# Mutations in a nanobody against an Akkermansia PDZ domain

The binder, a nanobody (VHH), covered a largely hydrophobic surface of a PDZ domain-containing protein from Akkermansia. This surface comprised an exposed β-strand, a neighbouring helix and a rim of loops with several charged and polar residues.

Target sequence: MPEDLGRALVIVKVQKDGPCSSAGILPGDVLLMAGGNKVDGVEKLERLLPSSGKLTVTVRRNQENRKVDLQF

Starting nanobody: QLQLVESGGGLVQAGGSLRLSCTASGRTIYMGWFRQGPGKEREFVALINRSGRDTYYADSVKGRFTISRDNAKNTLYLQMNSLKSEDTAVYYCAAELTPHEYFVHLSYWGKGTRVTVSS

Residues are numbered sequentially along each chain, not by an antibody scheme. All structures and outcomes came from computation rather than experiment. Each candidate was made from the working design, the best sequence up to that point, and compared with it.

## Y30S

Binder Y30, which only grazed target V12, was shortened to serine. Predicted affinity following Y30S turned out about the same, and the mutation was not kept. S30 had no stable contact with the target, and binder H100 lost its hydrogen bond to target E46. The ring probably contributed little in this design.

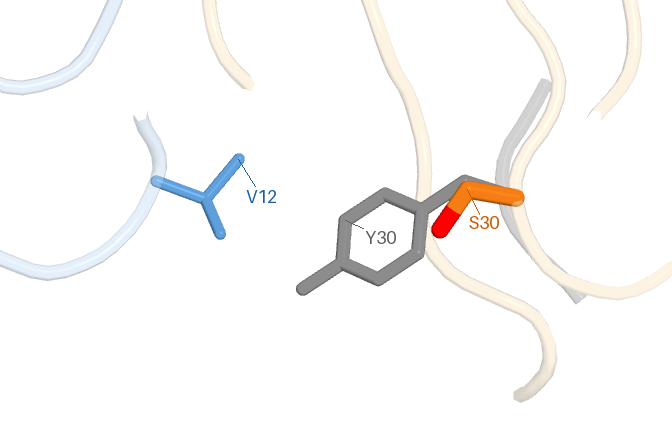
Y30S beside target V12, with the old side chain in gray, the new one in orange and the target in blue. The close-ups each come from a single predicted structure, whose polar contacts are dashed; a bond that most other predictions lack is treated as absent in the text.

## F103R

Arginine replaced binder F103, which lay against target L9 and I11 on the strand and V42 and L45 on the helix. For this variant, the modelled interface bound worse, so F103 stayed. No reliable pose emerged, but a charged group would plausibly be costly to bury among those hydrophobic side chains.

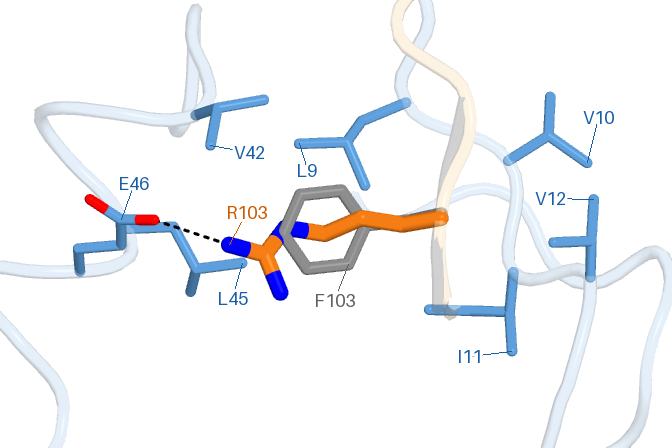
F103R with target L9, I11, V42, L45 and nearby residues.

## F103I

The same phenylalanine, between the target's strand and helix, was changed to isoleucine. Introducing F103I gave tighter predicted binding, and this candidate became the working design.

I103 kept target L9 and I11 and touched L31 in place of V42 and L45. Binder E101 gained packing against target K13, while binder H100 lost its hydrogen bond to target E46. A compact, branched hydrophobe may have fitted this pocket more comfortably than a ring.

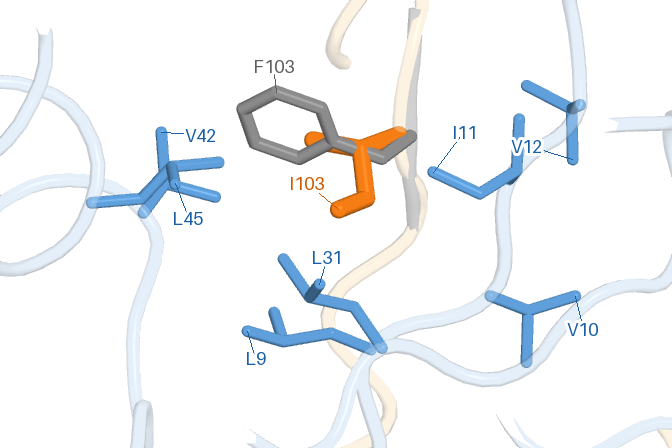
F103I among target L9, I11, L31, V42 and L45.

## Y56R

Binder Y56, here mutated to arginine, hydrogen-bonded to the backbone of target V12 and rested against V12 and P27. With Y56R, the binder appeared in the model to hold the target less tightly, and tyrosine was retained.

R56 preserved the hydrogen bond and the P27 contact but not the packing on V12. Binder F34 and E101 also lost packing on target V30 and K13, respectively. A flat ring probably covered this nonpolar patch better than a flexible, charged chain.

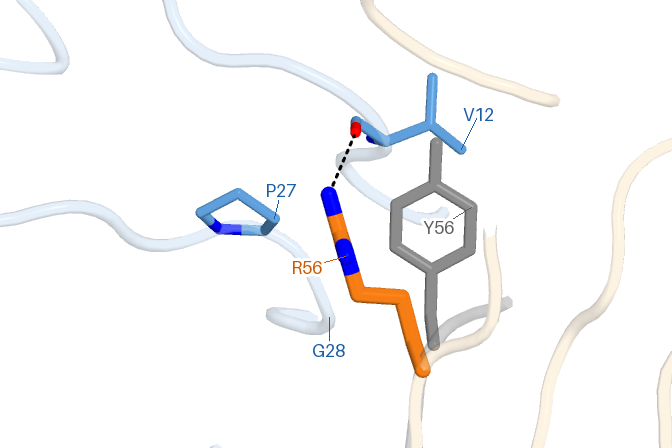
Y56R near target V12, P27 and G28.

## L106Y

The binder was changed by L106Y, at a residue whose backbone hydrogen-bonded to that of target A8. What followed was a large predicted impairment of binding, and the candidate was dropped. The variant could not be placed with confidence, so contacts offered no explanation. One possibility is that the bulky ring disturbed the backbone pairing.

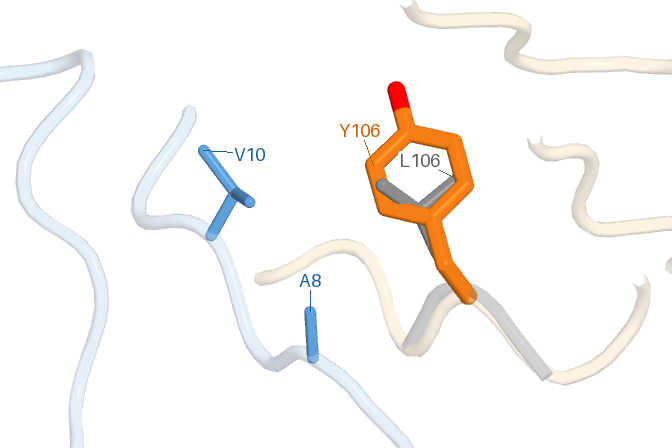
L106Y next to target A8 and V10.

## S107T

Threonine replaced binder S107, which made only marginal contact with target G6. Computed affinity turned out essentially unchanged, and the working design kept serine.

T107 had no persistent target contact. Elsewhere, the backbone of binder D59 gained a hydrogen bond to target N62, and binder Y92 and H105 met target L5 and R7, respectively. These additions brought no clear advantage, so a longer list of contacts did not in itself mean a better design.

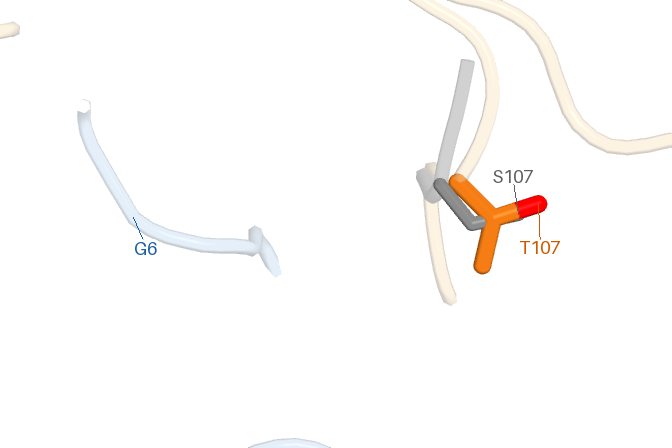
S107T beside target G6.

## S107L

The same serine, at the fringe of the interface by target G6, was mutated to leucine. The S107L interface was predicted to bind worse, and the mutation was set aside.

L107 paired its backbone with target A8 and leaned on V10, and the binder's pose shifted. New contacts included binder L47 with target V12 and binder Y102 with target E46. However, binder F34 left target A8 and V30, and binder R42 lost its hydrogen bond to the backbone of target R7. Accommodating leucine apparently cost more than the new contacts returned.

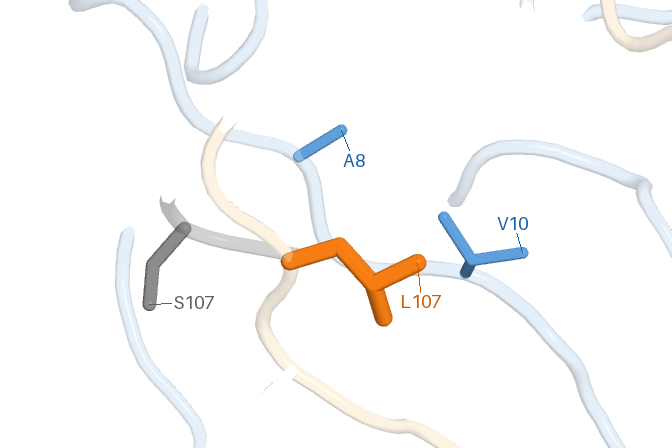
S107L with target A8 and V10, the old binder laid onto the new pose.

## V104L

Binder V104 formed a backbone hydrogen bond with target V10 and touched V12. When leucine was introduced there, the prediction was looser binding, so the working design stood. The model gave no dependable pose. Because backbone pairing held this position close to the target strand, there may have been too little room for a longer side chain.

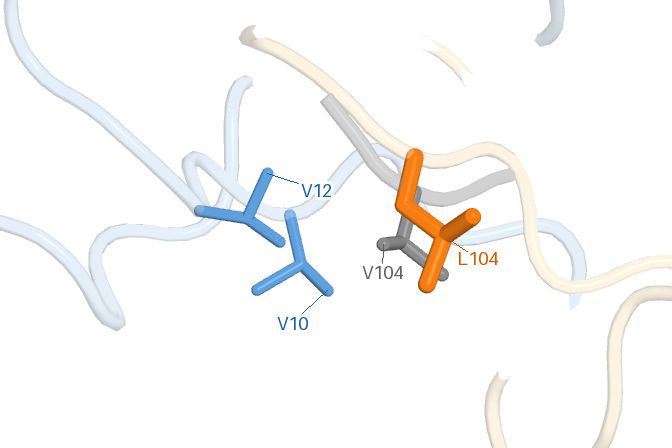
V104L alongside target V10 and V12.

## I103Y

Tyrosine replaced binder I103, which sat against target L9, I11 and L31. With I103Y, the modelled binder appeared to bind less tightly, and isoleucine stayed.

Y103 reached target L9, I11, V42 and L45, just as phenylalanine had, and binder F34 lost contact with target V30. Both aromatic residues ranked below isoleucine, suggesting that shape mattered more than reach. Tyrosine also brought a hydroxyl into nonpolar surroundings.

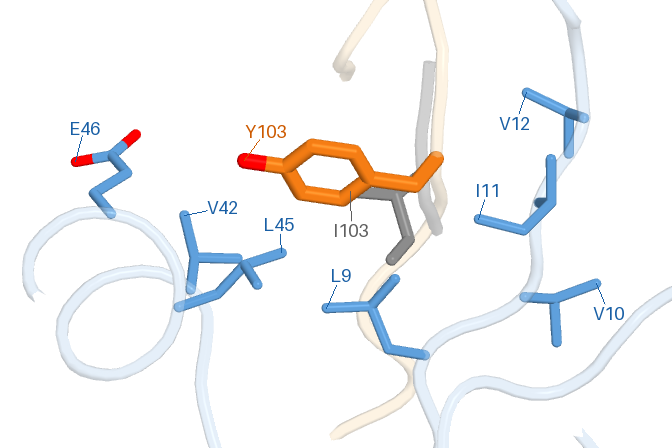
I103Y among target L9, I11, V42 and L45.

## V104A

The mutation V104A trimmed the binder valine that paired with target V10 and lay against V12. A large enhancement of predicted binding followed, and the working design became F103I/V104A.

A104 kept the backbone hydrogen bond but no longer packed against V12. Binder R42 lost its bond to the backbone of target R7, and binder I103 lost target L31. These losses did not explain the gain. Taken with V104L, the result suggested that larger side chains crowded this spot and that alanine let the paired backbones settle with less strain.

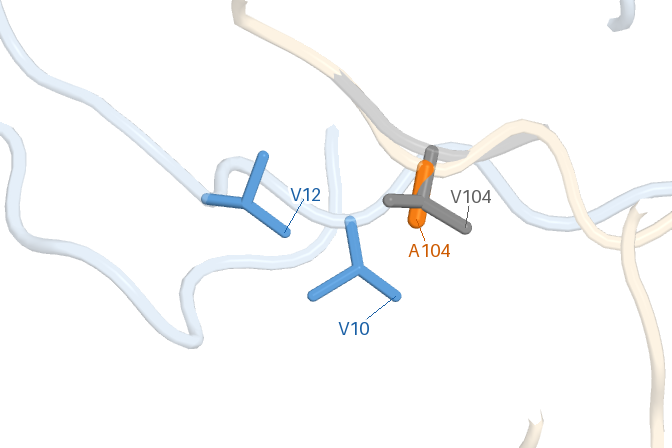
V104A alongside target V10 and V12.

## H105Q

Binder H105, which by this stage contacted target R7, L9 and V42, was changed to glutamine. Predicted affinity following H105Q turned out higher, making F103I/V104A/H105Q the working design.

Q105 gave up R7 and L9, stayed against V42 and formed a hydrogen bond to its backbone. The flexible amide likely reached a backbone group at the start of the target helix that the more rigid imidazole had not engaged.

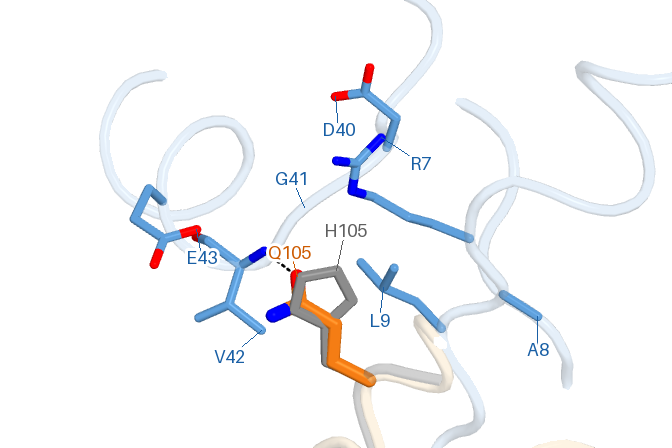
H105Q with target R7, L9, V42 and adjacent residues.

## L106N

Asparagine replaced binder L106, whose contact with the target was its backbone bond to A8. For the L106N variant, the computed interface bound worse, and leucine was retained.

N106 kept that bond, added a side-chain hydrogen bond to the A8 backbone and packed against A8. A polar amide must shed water to enter an interface, and the new bond may not have repaid that cost.

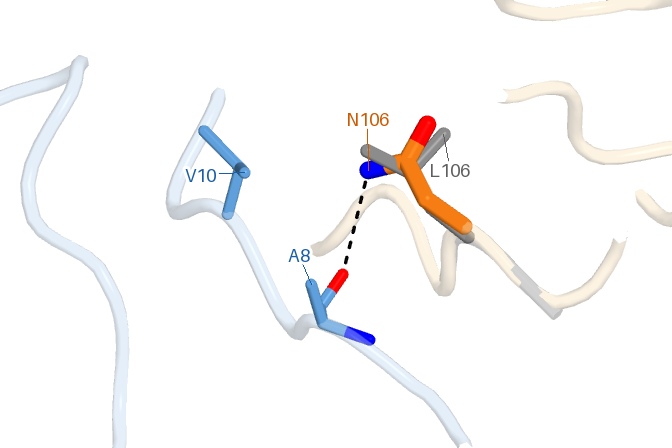
L106N next to target A8 and V10.

## L106M

The same leucine, paired with target A8, was mutated to methionine. Introducing L106M left predicted binding roughly steady, and the mutation was not adopted. M106 maintained the backbone bond and added packing on A8, while binder F34 lost contact with target V10. As a flexible hydrophobe of similar size, methionine seemed a workable substitute for leucine.

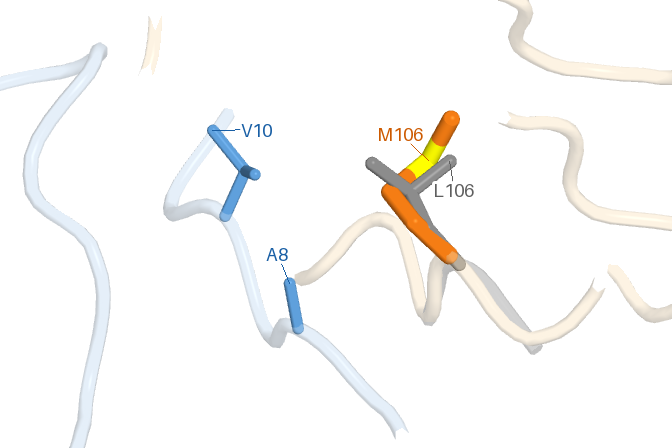
L106M next to target A8 and V10.

## A104I

Binder A104, which met target V10 through its backbone, was enlarged to isoleucine. With A104I, the binder was predicted to bind far less tightly, so alanine stayed.

I104 kept the hydrogen bond and touched target V12, and binder Q105 gained target L9. However, binder Y30 came off target V12, and binder H100 and I103 both came off target V42. The branched side chain probably wedged its neighbours away, consistent with the order of alanine above valine and valine above leucine.

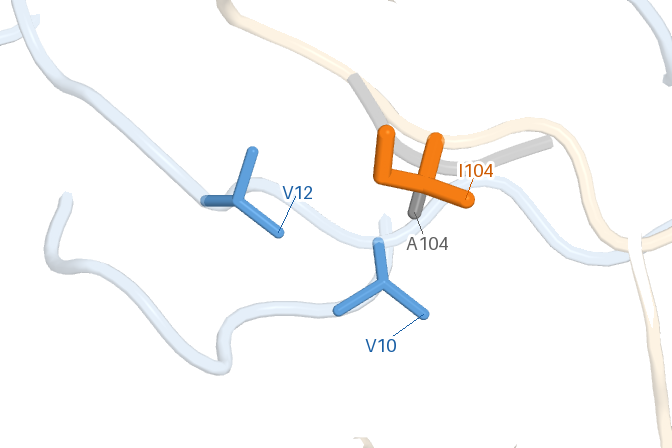
A104I alongside target V10 and V12.

## L106E

The mutation L106E put glutamate at the binder position paired with target A8. What followed in the prediction was a large impairment, and the candidate was discarded. Its pose was too uncertain to assign contacts. Partly burying a charge may have been costly, even with target R7 nearby, which would fit the poor showing of polar asparagine here.

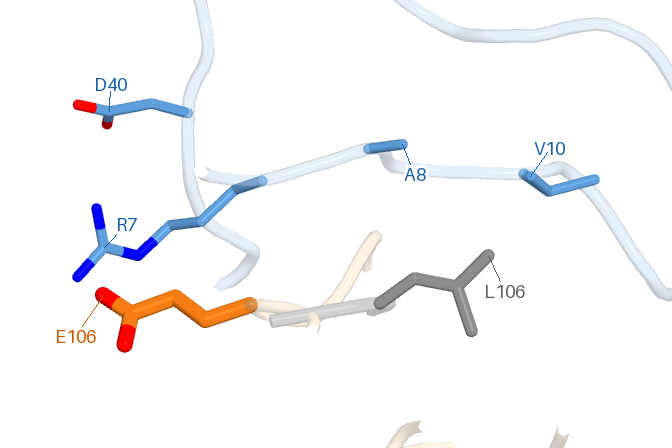
L106E laid onto the earlier design's pose, with target R7, A8, V10 and D40.

## Y30H

Histidine replaced binder Y30, which in the working design now rested against target V12. Modelled affinity turned out about the same, and tyrosine remained. H30 made the same contact with V12. Together with the earlier serine result, this suggested a tolerant position at the edge of the interface.

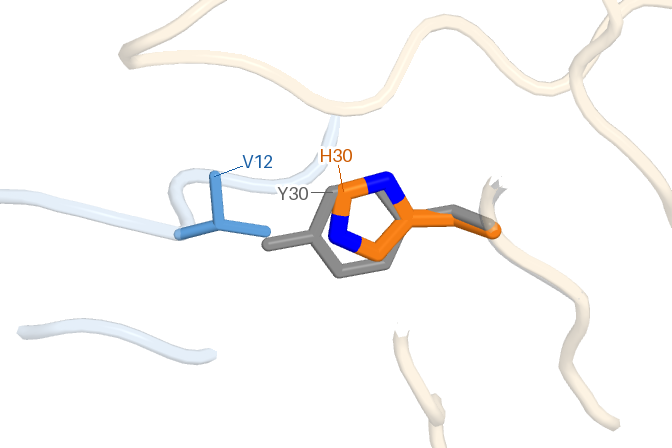
Y30H beside target V12.

## L47F

Binder L47, a framework residue lying against target V10, was mutated to phenylalanine. For L47F, the interface was predicted to bind far worse, and leucine was kept.

F47 contacted target V12 instead of V10. Binder F34 and F44 also lost V10, and binder Y56 lost its packing on V12. The larger ring probably disrupted a closely fitted hydrophobic cluster, so that the cost spread beyond its own position.

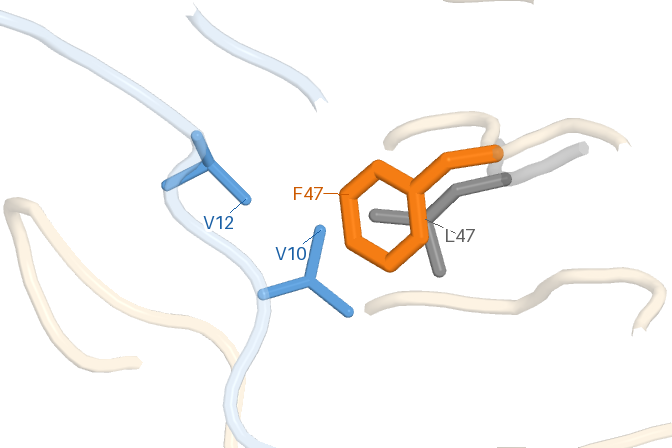
L47F near target V10 and V12.

## F103I/V104A/H105Q

The best design overall carried F103I/V104A/H105Q. Its predicted binding was far better than that of the starting nanobody, and its interface was modelled with confidence.

Final sequence: QLQLVESGGGLVQAGGSLRLSCTASGRTIYMGWFRQGPGKEREFVALINRSGRDTYYADSVKGRFTISRDNAKNTLYLQMNSLKSEDTAVYYCAAELTPHEYIAQLSYWGKGTRVTVSS

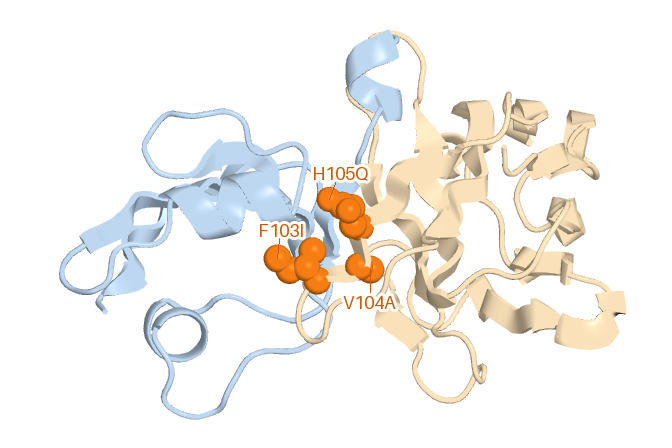
The final complex, with the target in pale blue, the binder in pale orange and the side chains of F103I/V104A/H105Q as orange spheres.

## What the predictions favored

The predictions favored a binder that ran its backbone along the target's exposed strand, with binder Y102 bonded to target V12 and K13, A104 to V10, and L106 to A8. Along this stretch of the binder, position 103 did best with isoleucine, a compact hydrophobe set against target L9, I11 and V42. Position 104 did best with the small side chain of alanine, and 105 with a glutamine that reached the backbone of target V42. Position 106 suited a nonaromatic hydrophobe, either leucine or methionine.

Around that stretch, binder F34, F44 and L47 enclosed target V10, and binder Y56 covered target V12 and P27. Leucine was preferred to phenylalanine at 47, and tyrosine to arginine at 56. Binder W109 lay on target L5 and A8, and salt bridges joined binder E41 to target R60 and binder E101 to target K13, although these residues were never varied.

The predictions argued against charged or aromatic residues at binder positions 103 and 106, a polar amide at 106, added bulk at 47 or 104, and leucine at 107, whereas position 30 tolerated both substitutions tried. Overall, they favored side chains that seemed to fit without disturbing the backbone pairing or the cluster around target V10, even when those side chains made fewer contacts.